The target was a NUDIX domain-containing protein from Alphaproteobacteria. Its binding site comprised an exposed β-strand, the loop leading into it and neighboring surfaces, with hydrophobic side chains bordered by charged ones.

Target sequence: MSAPLPAEGPEAEAFAPMGDWSSPGARRGAAVLIHDAAGRVLMQLRDDIDTVAARGQWCLFGGGVEPGESLLEAALRELEEETGLTPPAAGLTPFLRAVSTAPARTRLYVYRLARAVDPAAIRLGEGAGFALLTPAQVARYEIVPFQRPILEHHFANPG

Starting minibinder, 94 residues: MQEKLKKQISKLMDSQPKKFKKKSERILELADIKEIEAYEGPKGSELNITFKNGSVLGFRTPLSLEELKKEVLKILDDNKEEVEEVKKKFLIQL

The two are predicted to dock like this:
């Protein structure tokens, strides 16, 4: 092992680390991997503007953890803000944590949520669009690079 | 294959940045359209497209809901032969 993981407390430690943790940044993000019984996953298409990270790529819904917020609180808040979905907290299970390849090196904590998604219930708050993607589409489409291994691990271990 | 229908639907994304439109069109290319739904969303009208392979594409438009409905109906009318199986819904969410 090249370097120990940073100490982060019990909530963060419930997420299995993936990828390179040698130089994580100070910021934390929380995201939700929503998957349904057909194996589709809910993804956001990022706006194609200069100030948006991962622009024009598919990514998980999520965002920054605010001061004083738990990871779970941030995940639920961001999901509601970006999609209008308000699932029960008990449905979110810790999955994986990874470090973004963007300059801030944000530490992303990904929850999983198994549920049906009614497209008519989505109310986009951020981003140009969303999709419910089949596994074949996820394999073909441009996913934010550091998030692709997360999705591949999910498909290998759907729970 | 619904080529003309898909091309006209993709024009509803002309207000979006070119890279976004191009990447969203890849979903349109891979499967035939099953259902089209229009909604009022928090930041403008939203169009949801369900495909016969089960995937869904949703995106925001700058059009009002009434303008979006009019454009979708015009597109469906222009493609009557190909859209016999396409269902249309117009929902308002506030």
């Amino acid at each position: 092992m090249s370097a120990p993981l940073p100490a982060e407390g019990p909530e963060a430690e419930a997420f299995a680390p993936m990828g390179d943790w040698s130089s994580p940044g100070a910021r934390r993000g929380a995201a939700v991997l929503i998957h349904d019984a057909a194996g589709r996953v809910l993804m956001q298409l990022r706006d194609d503007i200069d100030t948006v990270a991962a622009r024009g790529q598919w990514c998980l819904f999520g965002g920054g953890v605010e001061p004083g917020e738990s990871l779970l609180e941030a995940a639920l808040r961001e999901l509601e803000e970006e999609t209008g979905l308000t699932p029960p907290a008990a449905g979110l299970t810790p999955f994986l944590r990874a470090v973004s390849t963007a300059p801030a090196r944000t530490r992303l904590y990904v929850y999983r949520l198994a549920r049906a998604v009614d497209p008519a219930a989505i109310r986009l708050g951020e981003g140009a669009g969303f999709a419910l993607l089949t596994p074949a589409q996820v394999a073909r489409y441009e996913i934010v690079p550091f998030q692709r291994p997360i999705l591949e691990h999910h498909f290998a271990n759907p729970g | 294959m619904q080529e003309k229908l898909k091309k006209q639907i993709s024009k509803l994304m002309d207000s979006q940045p070119k890279k976004f439109k191009k990447k969203s069109e890849r979903i349109l290319e891979l499967a035939d359209i099953k259902e089209i739904e229009a909604y009022e969303g928090p930041k403008g009208s939203e169009l949801n497209i369900t495909f016969k392979n089960g995937s869904v594409l949703g995106f925001r438009t700058p059009l009002s809901l009434e303008e979006l409905k009019k454009e979708v109906l015009k597109i469906l009318d222009d493609n009557k032969e190909e859209v016999e199986e396409v269902k249309k819904k117009f929902l308002i969410q506030l």

All structures and binding outcomes were computed, and none was tested experimentally. Each design was made by substitution in the best binder so far, called the baseline, and compared with it.

## Design 1: positions 56, 58 and 60

Val56→Phe, Gly58→Trp and Arg60→Leu together greatly weakened predicted binding. All three lay in binder strand 3, where Val56 and Gly58 had paired with the backbone of target Leu132 and Phe130, and Arg60 had hydrogen-bonded to the adjoining target loop. The variant could not be placed reliably on the target. The bulky rings may have obstructed strand pairing, but no single substitution could be blamed.

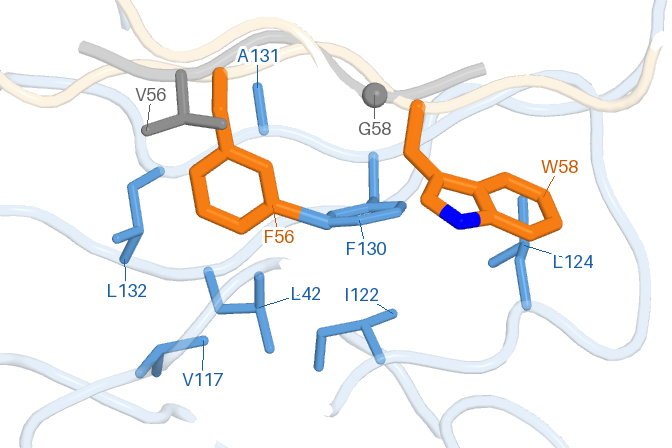
Val56→Phe and Gly58→Trp near target Phe130 and Leu132, with old side chains gray, new ones orange and target residues blue. Throughout, dashed lines are the polar contacts of just the one model drawn; the text goes by what most predictions agree on, which may be fewer bonds.

## Design 2: position 46

Glu46→Val rendered the binder far more potent than the baseline in the prediction, and was carried forward. In binder strand 2, the glutamate had hydrogen-bonded to the backbone of target Leu124, whereas valine packed against that leucine. A nonpolar, strand-favoring side chain probably suited this spot better, although the binder also shifted and rearranged its helix 2 contacts.

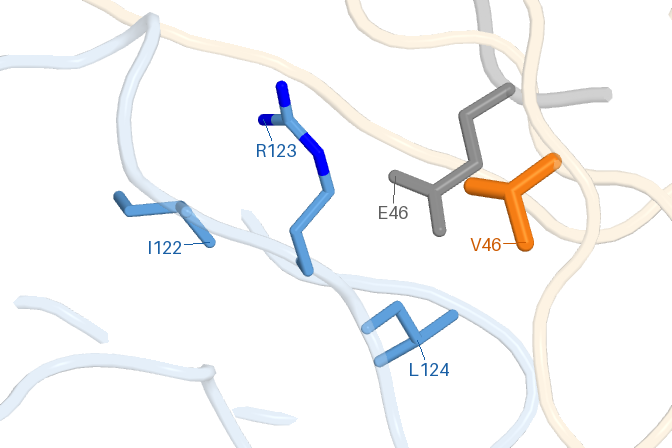
Glu46→Val beside target Ile122, Arg123 and Leu124.

## Design 3: position 48

According to the prediction, Asn48→Gln made the binder about as good at holding the target as before, and the baseline stood. Both amides, projecting from strand 2, hydrogen-bonded to the backbone of target Ile122 and rested against target Phe130, so the extra methylene appeared to be tolerated.

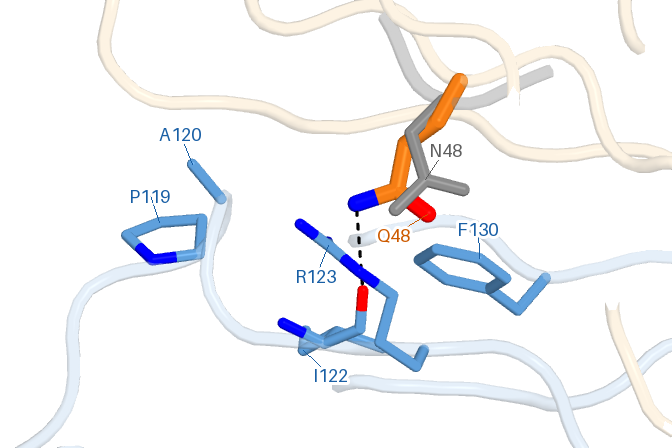
Asn48→Gln near target Ile122 and Phe130.

## Design 4: position 48

Asn48→Trp was notable because it severely impaired modelled binding. Tryptophan lay against target Pro119, giving up the Ile122 hydrogen bond and Phe130 contact on the target, and the binder moved. Together with the glutamine result, this suggested a position suited to a modest amide rather than a large ring.

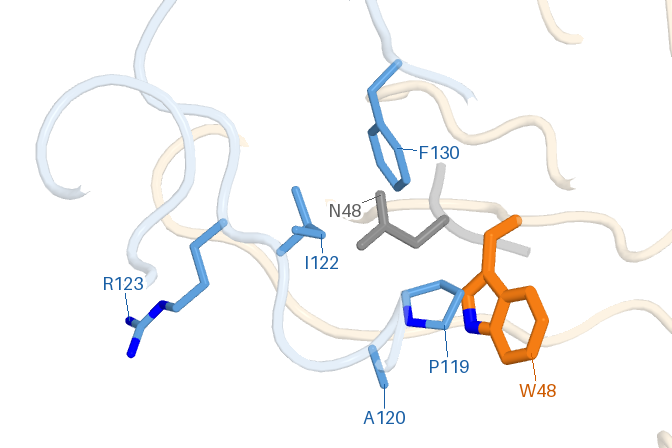
Asn48→Trp near target Pro119, Ile122 and Phe130.

## Design 5: position 60

Arg60→Lys greatly weakened predicted binding. Lysine retained this strand 3 position's salt bridge to target Asp47, its hydrogen bond to the backbone of target Gly127, and its backbone pairing and packing with target Ala128. The contacts therefore did not explain the loss.

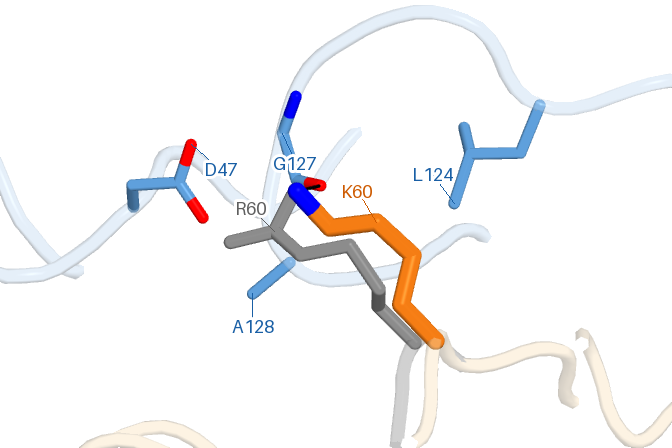
Arg60→Lys near target Asp47, Gly127 and Ala128.

## Design 6: positions 43, 46 and 53

Lys43→His, Val46→Ala and Asn53→Asp left the binder far less potent than the baseline, as modelled. Histidine lost the loop lysine's glancing contact with target Gly125 and Glu126, and alanine no longer packed against target Leu124. Binder position 53, in another loop, kept its backbone hydrogen bond to target Arg40. Lost leucine packing was a plausible cause, but was not tested alone.

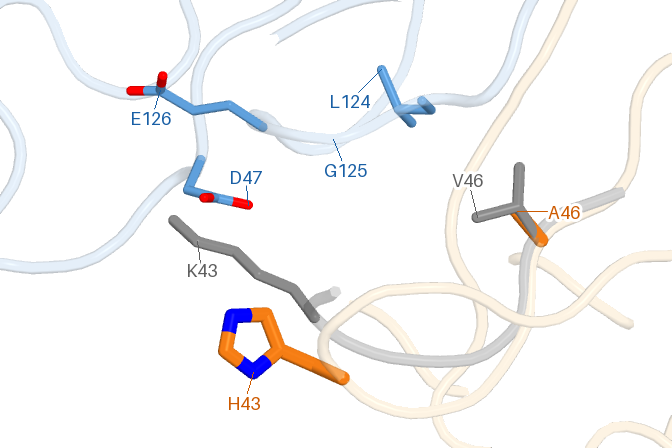
Lys43→His and Val46→Ala near target Leu124, Gly125 and Glu126.

## Design 7: position 55

According to the prediction, Ser55→Asp made the binder much worse at holding the target. Both versions of this strand 3 residue lay against target Arg40, and aspartate gained no salt bridge with it. The contacts offered no clear cause, though an unpaired charge at the interface may have been costly.

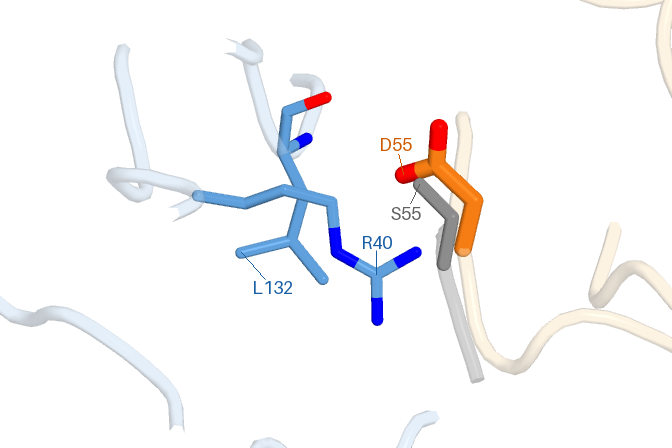
Ser55→Asp beside target Arg40 and Leu132.

## Design 8: position 19

Lys19→Arg merited a look because it impaired computed binding. In helix 2, arginine kept the lysine's salt bridge to target Glu142, added another to target Asp48, hydrogen-bonded to the backbone of target Arg55 and touched target Gly56. These added contacts did not account for the decline, and lysine was retained.

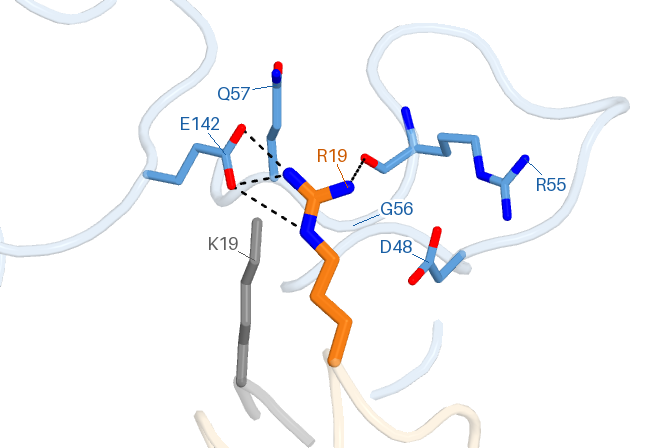
Lys19→Arg near target Asp48, Arg55, Gly56 and Glu142.

## Design 9: position 37

Glu37→Gln improved predicted binding and entered the baseline. The strand 1 glutamate had formed a salt bridge with target Arg123. Glutamine instead packed against target Ala120 and hydrogen-bonded to its backbone. Unlike a carboxylate, an amide can donate a hydrogen bond to a backbone carbonyl, which may have been worth more here than the ion pair.

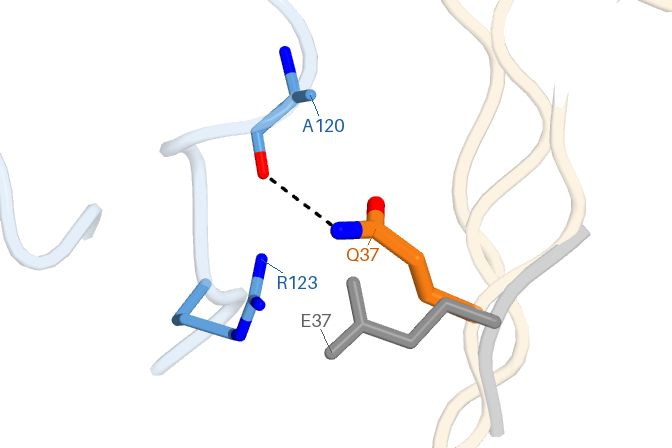
Glu37→Gln near target Ala120 and Arg123.

## Design 10: positions 20, 26 and 92

Phe20→Asn, Arg26→Asp and Ile92→Glu rendered the binder more potent in the prediction, and all three were carried forward. In helix 2, Phe20 had packed against target Leu45 and Trp58; asparagine kept the leucine contact and hydrogen-bonded to the backbone of target Arg46. Binder Asp26 grazed target Tyr141, where arginine had made no stable contact, and position 92 in helix 3 had no lasting partner before or after. The salt bridge to target Glu142 passed from binder Lys19 to Lys23. The gain could not be assigned to any one substitution.

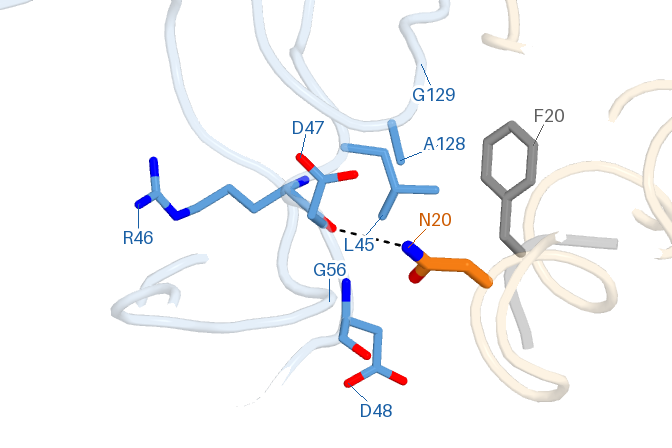
Phe20→Asn near target Leu45 and Arg46.

## Design 11: position 55

According to the prediction, Ser55→Met made the binder worse at holding the target. Methionine still lay against target Arg40 but lacked the hydrogen bond that serine made to the backbone of target Leu132 in this baseline. Taken with the aspartate result, this suggested a preference for a small, neutral, polar side chain.

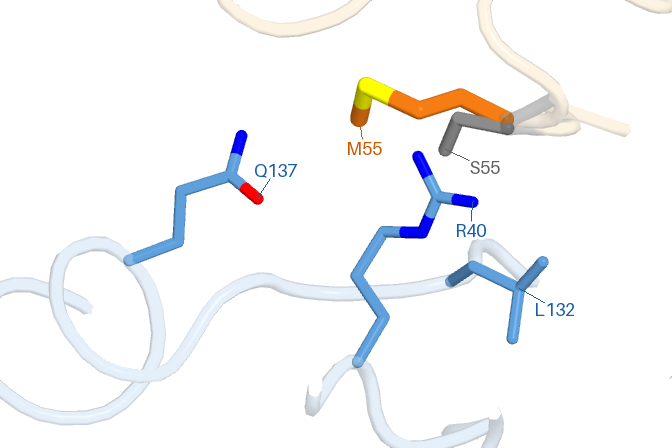
Ser55→Met near target Arg40, Leu132 and Gln137.

## Design 12: position 17

Pro17→Arg was of interest because it reduced modelled binding. The loop proline had rested on target Asp48, whereas arginine only brushed target Leu45. Binder Gln16 and Asn20 also lost their hydrogen bonds to the target backbone, suggesting that the long side chain disturbed this segment.

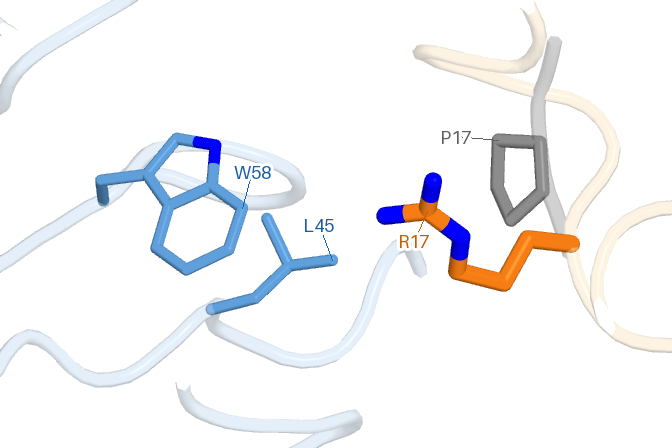
Pro17→Arg near target Leu45 and Trp58, with the old binder superimposed on the new pose.

## Design 13: position 54

Gly54→Leu weakened predicted binding. This strand 3 glycine had lightly touched target Arg40, Pro119 and Leu132, and leucine kept only faint contact with the first and last. Binder Gln16 and Asn20 again lost their hydrogen bonds to the target. The added bulk brought no firm packing and may have strained a backbone shape suited to glycine.

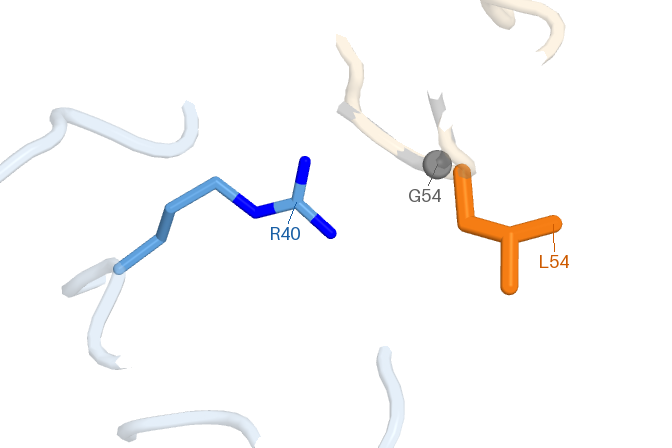
Gly54→Leu beside target Arg40.

## Design 14: positions 17, 37 and 56

Pro17→Ala, Gln37→Thr and Val56→Ile left predicted potency about equal to the baseline's, and were not retained. Alanine only skimmed target Asp48, and threonine lost the glutamine's contacts with target Ala120. Isoleucine preserved the valine's strand pairing and its packing against target Pro119, Phe130 and Leu132, while also reaching target Val117. Gains and losses may have cancelled, but their separate effects were unknown.

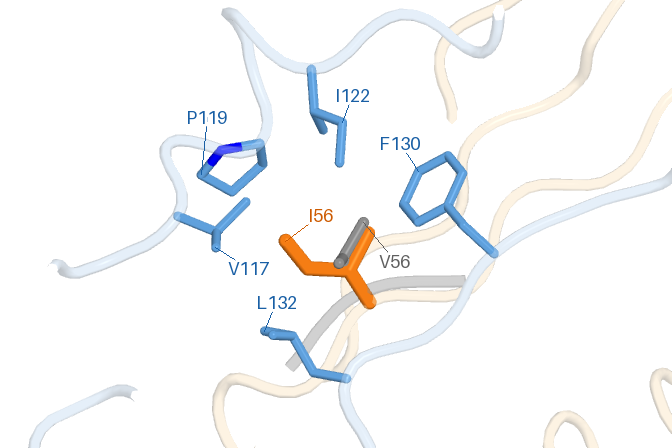
Val56→Ile among target Val117, Pro119, Phe130 and Leu132.

## Design 15: position 58

According to the prediction, Gly58→Val made the binder far worse at holding the target. Valine kept the backbone pairing with target Phe130 and added packing against it, but the binder shifted, and its Gln16, Pro17 and Asn20 lost contacts. There was probably too little room for a side chain, consistent with the earlier design containing tryptophan here.

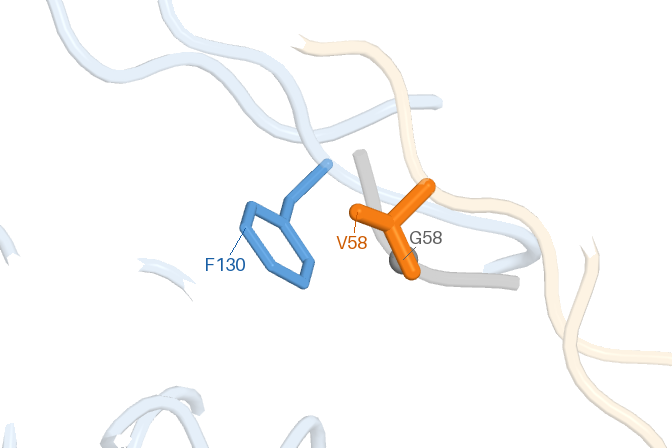
Gly58→Val opposite target Phe130.

## Design 16: position 30

Leu30→Asn was informative because it hardly moved computed binding, leaving the baseline in place. Either helix 2 residue made only marginal contact with target Gln137, suggesting a peripheral position. Binder Asp26 gained interactions with target Arg140 and Tyr141 without a net benefit.

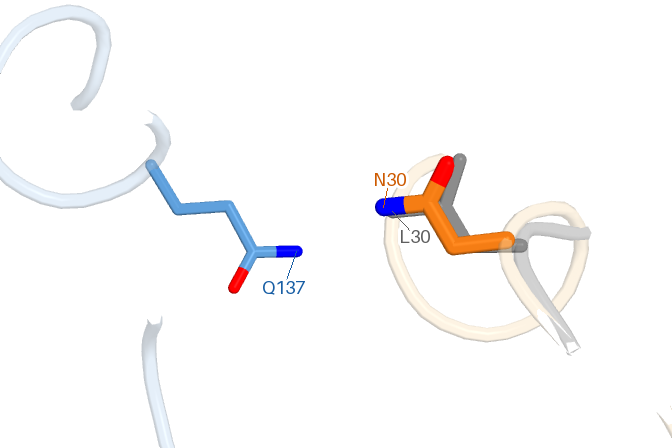
Leu30→Asn near target Gln137.

## Final design and target preferences

Design 10 was the best overall, with far better predicted binding than the start. It carried Phe20→Asn, Arg26→Asp, Glu37→Gln, Glu46→Val and Ile92→Glu.

Final sequence: MQEKLKKQISKLMDSQPKKNKKKSEDILELADIKEIQAYEGPKGSVLNITFKNGSVLGFRTPLSLEELKKEVLKILDDNKEEVEEVKKKFLEQL

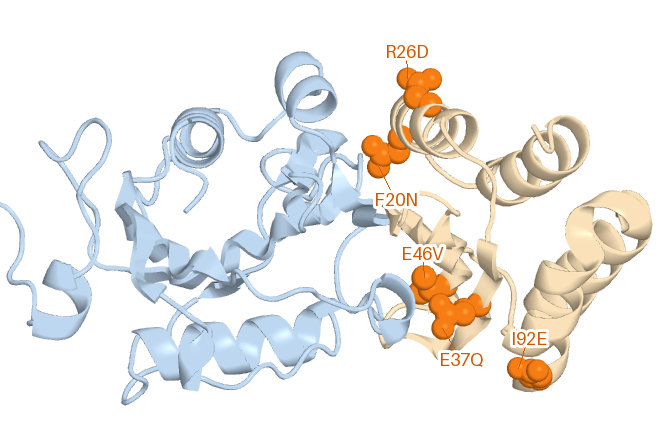
The final complex, with the target pale blue, the binder pale orange and side chains differing from the start shown as orange spheres.

The predictions favored a binder strand paired closely with target Ala128, Phe130 and Leu132. Along that binder strand, they preferred glycine at 54 and 58, serine at 55, valine or possibly isoleucine at 56, and arginine at 60. On the neighboring strands, they favored valine at 46 against target Leu124, and neutral amides at 37 and 48 that hydrogen-bonded to the target backbone. Binder Pro17, Asn20 and Lys23 covered a second patch around target Leu45, Asp48 and Glu142, although their individual contributions were less certain.

The predictions disfavored bulky side chains at binder positions 48, 54 and 58, aspartate or methionine at 55, lysine at 60, and arginine at 17 or 19. Close fit and hydrogen bonds to the target backbone appeared to be better guides than additional salt bridges.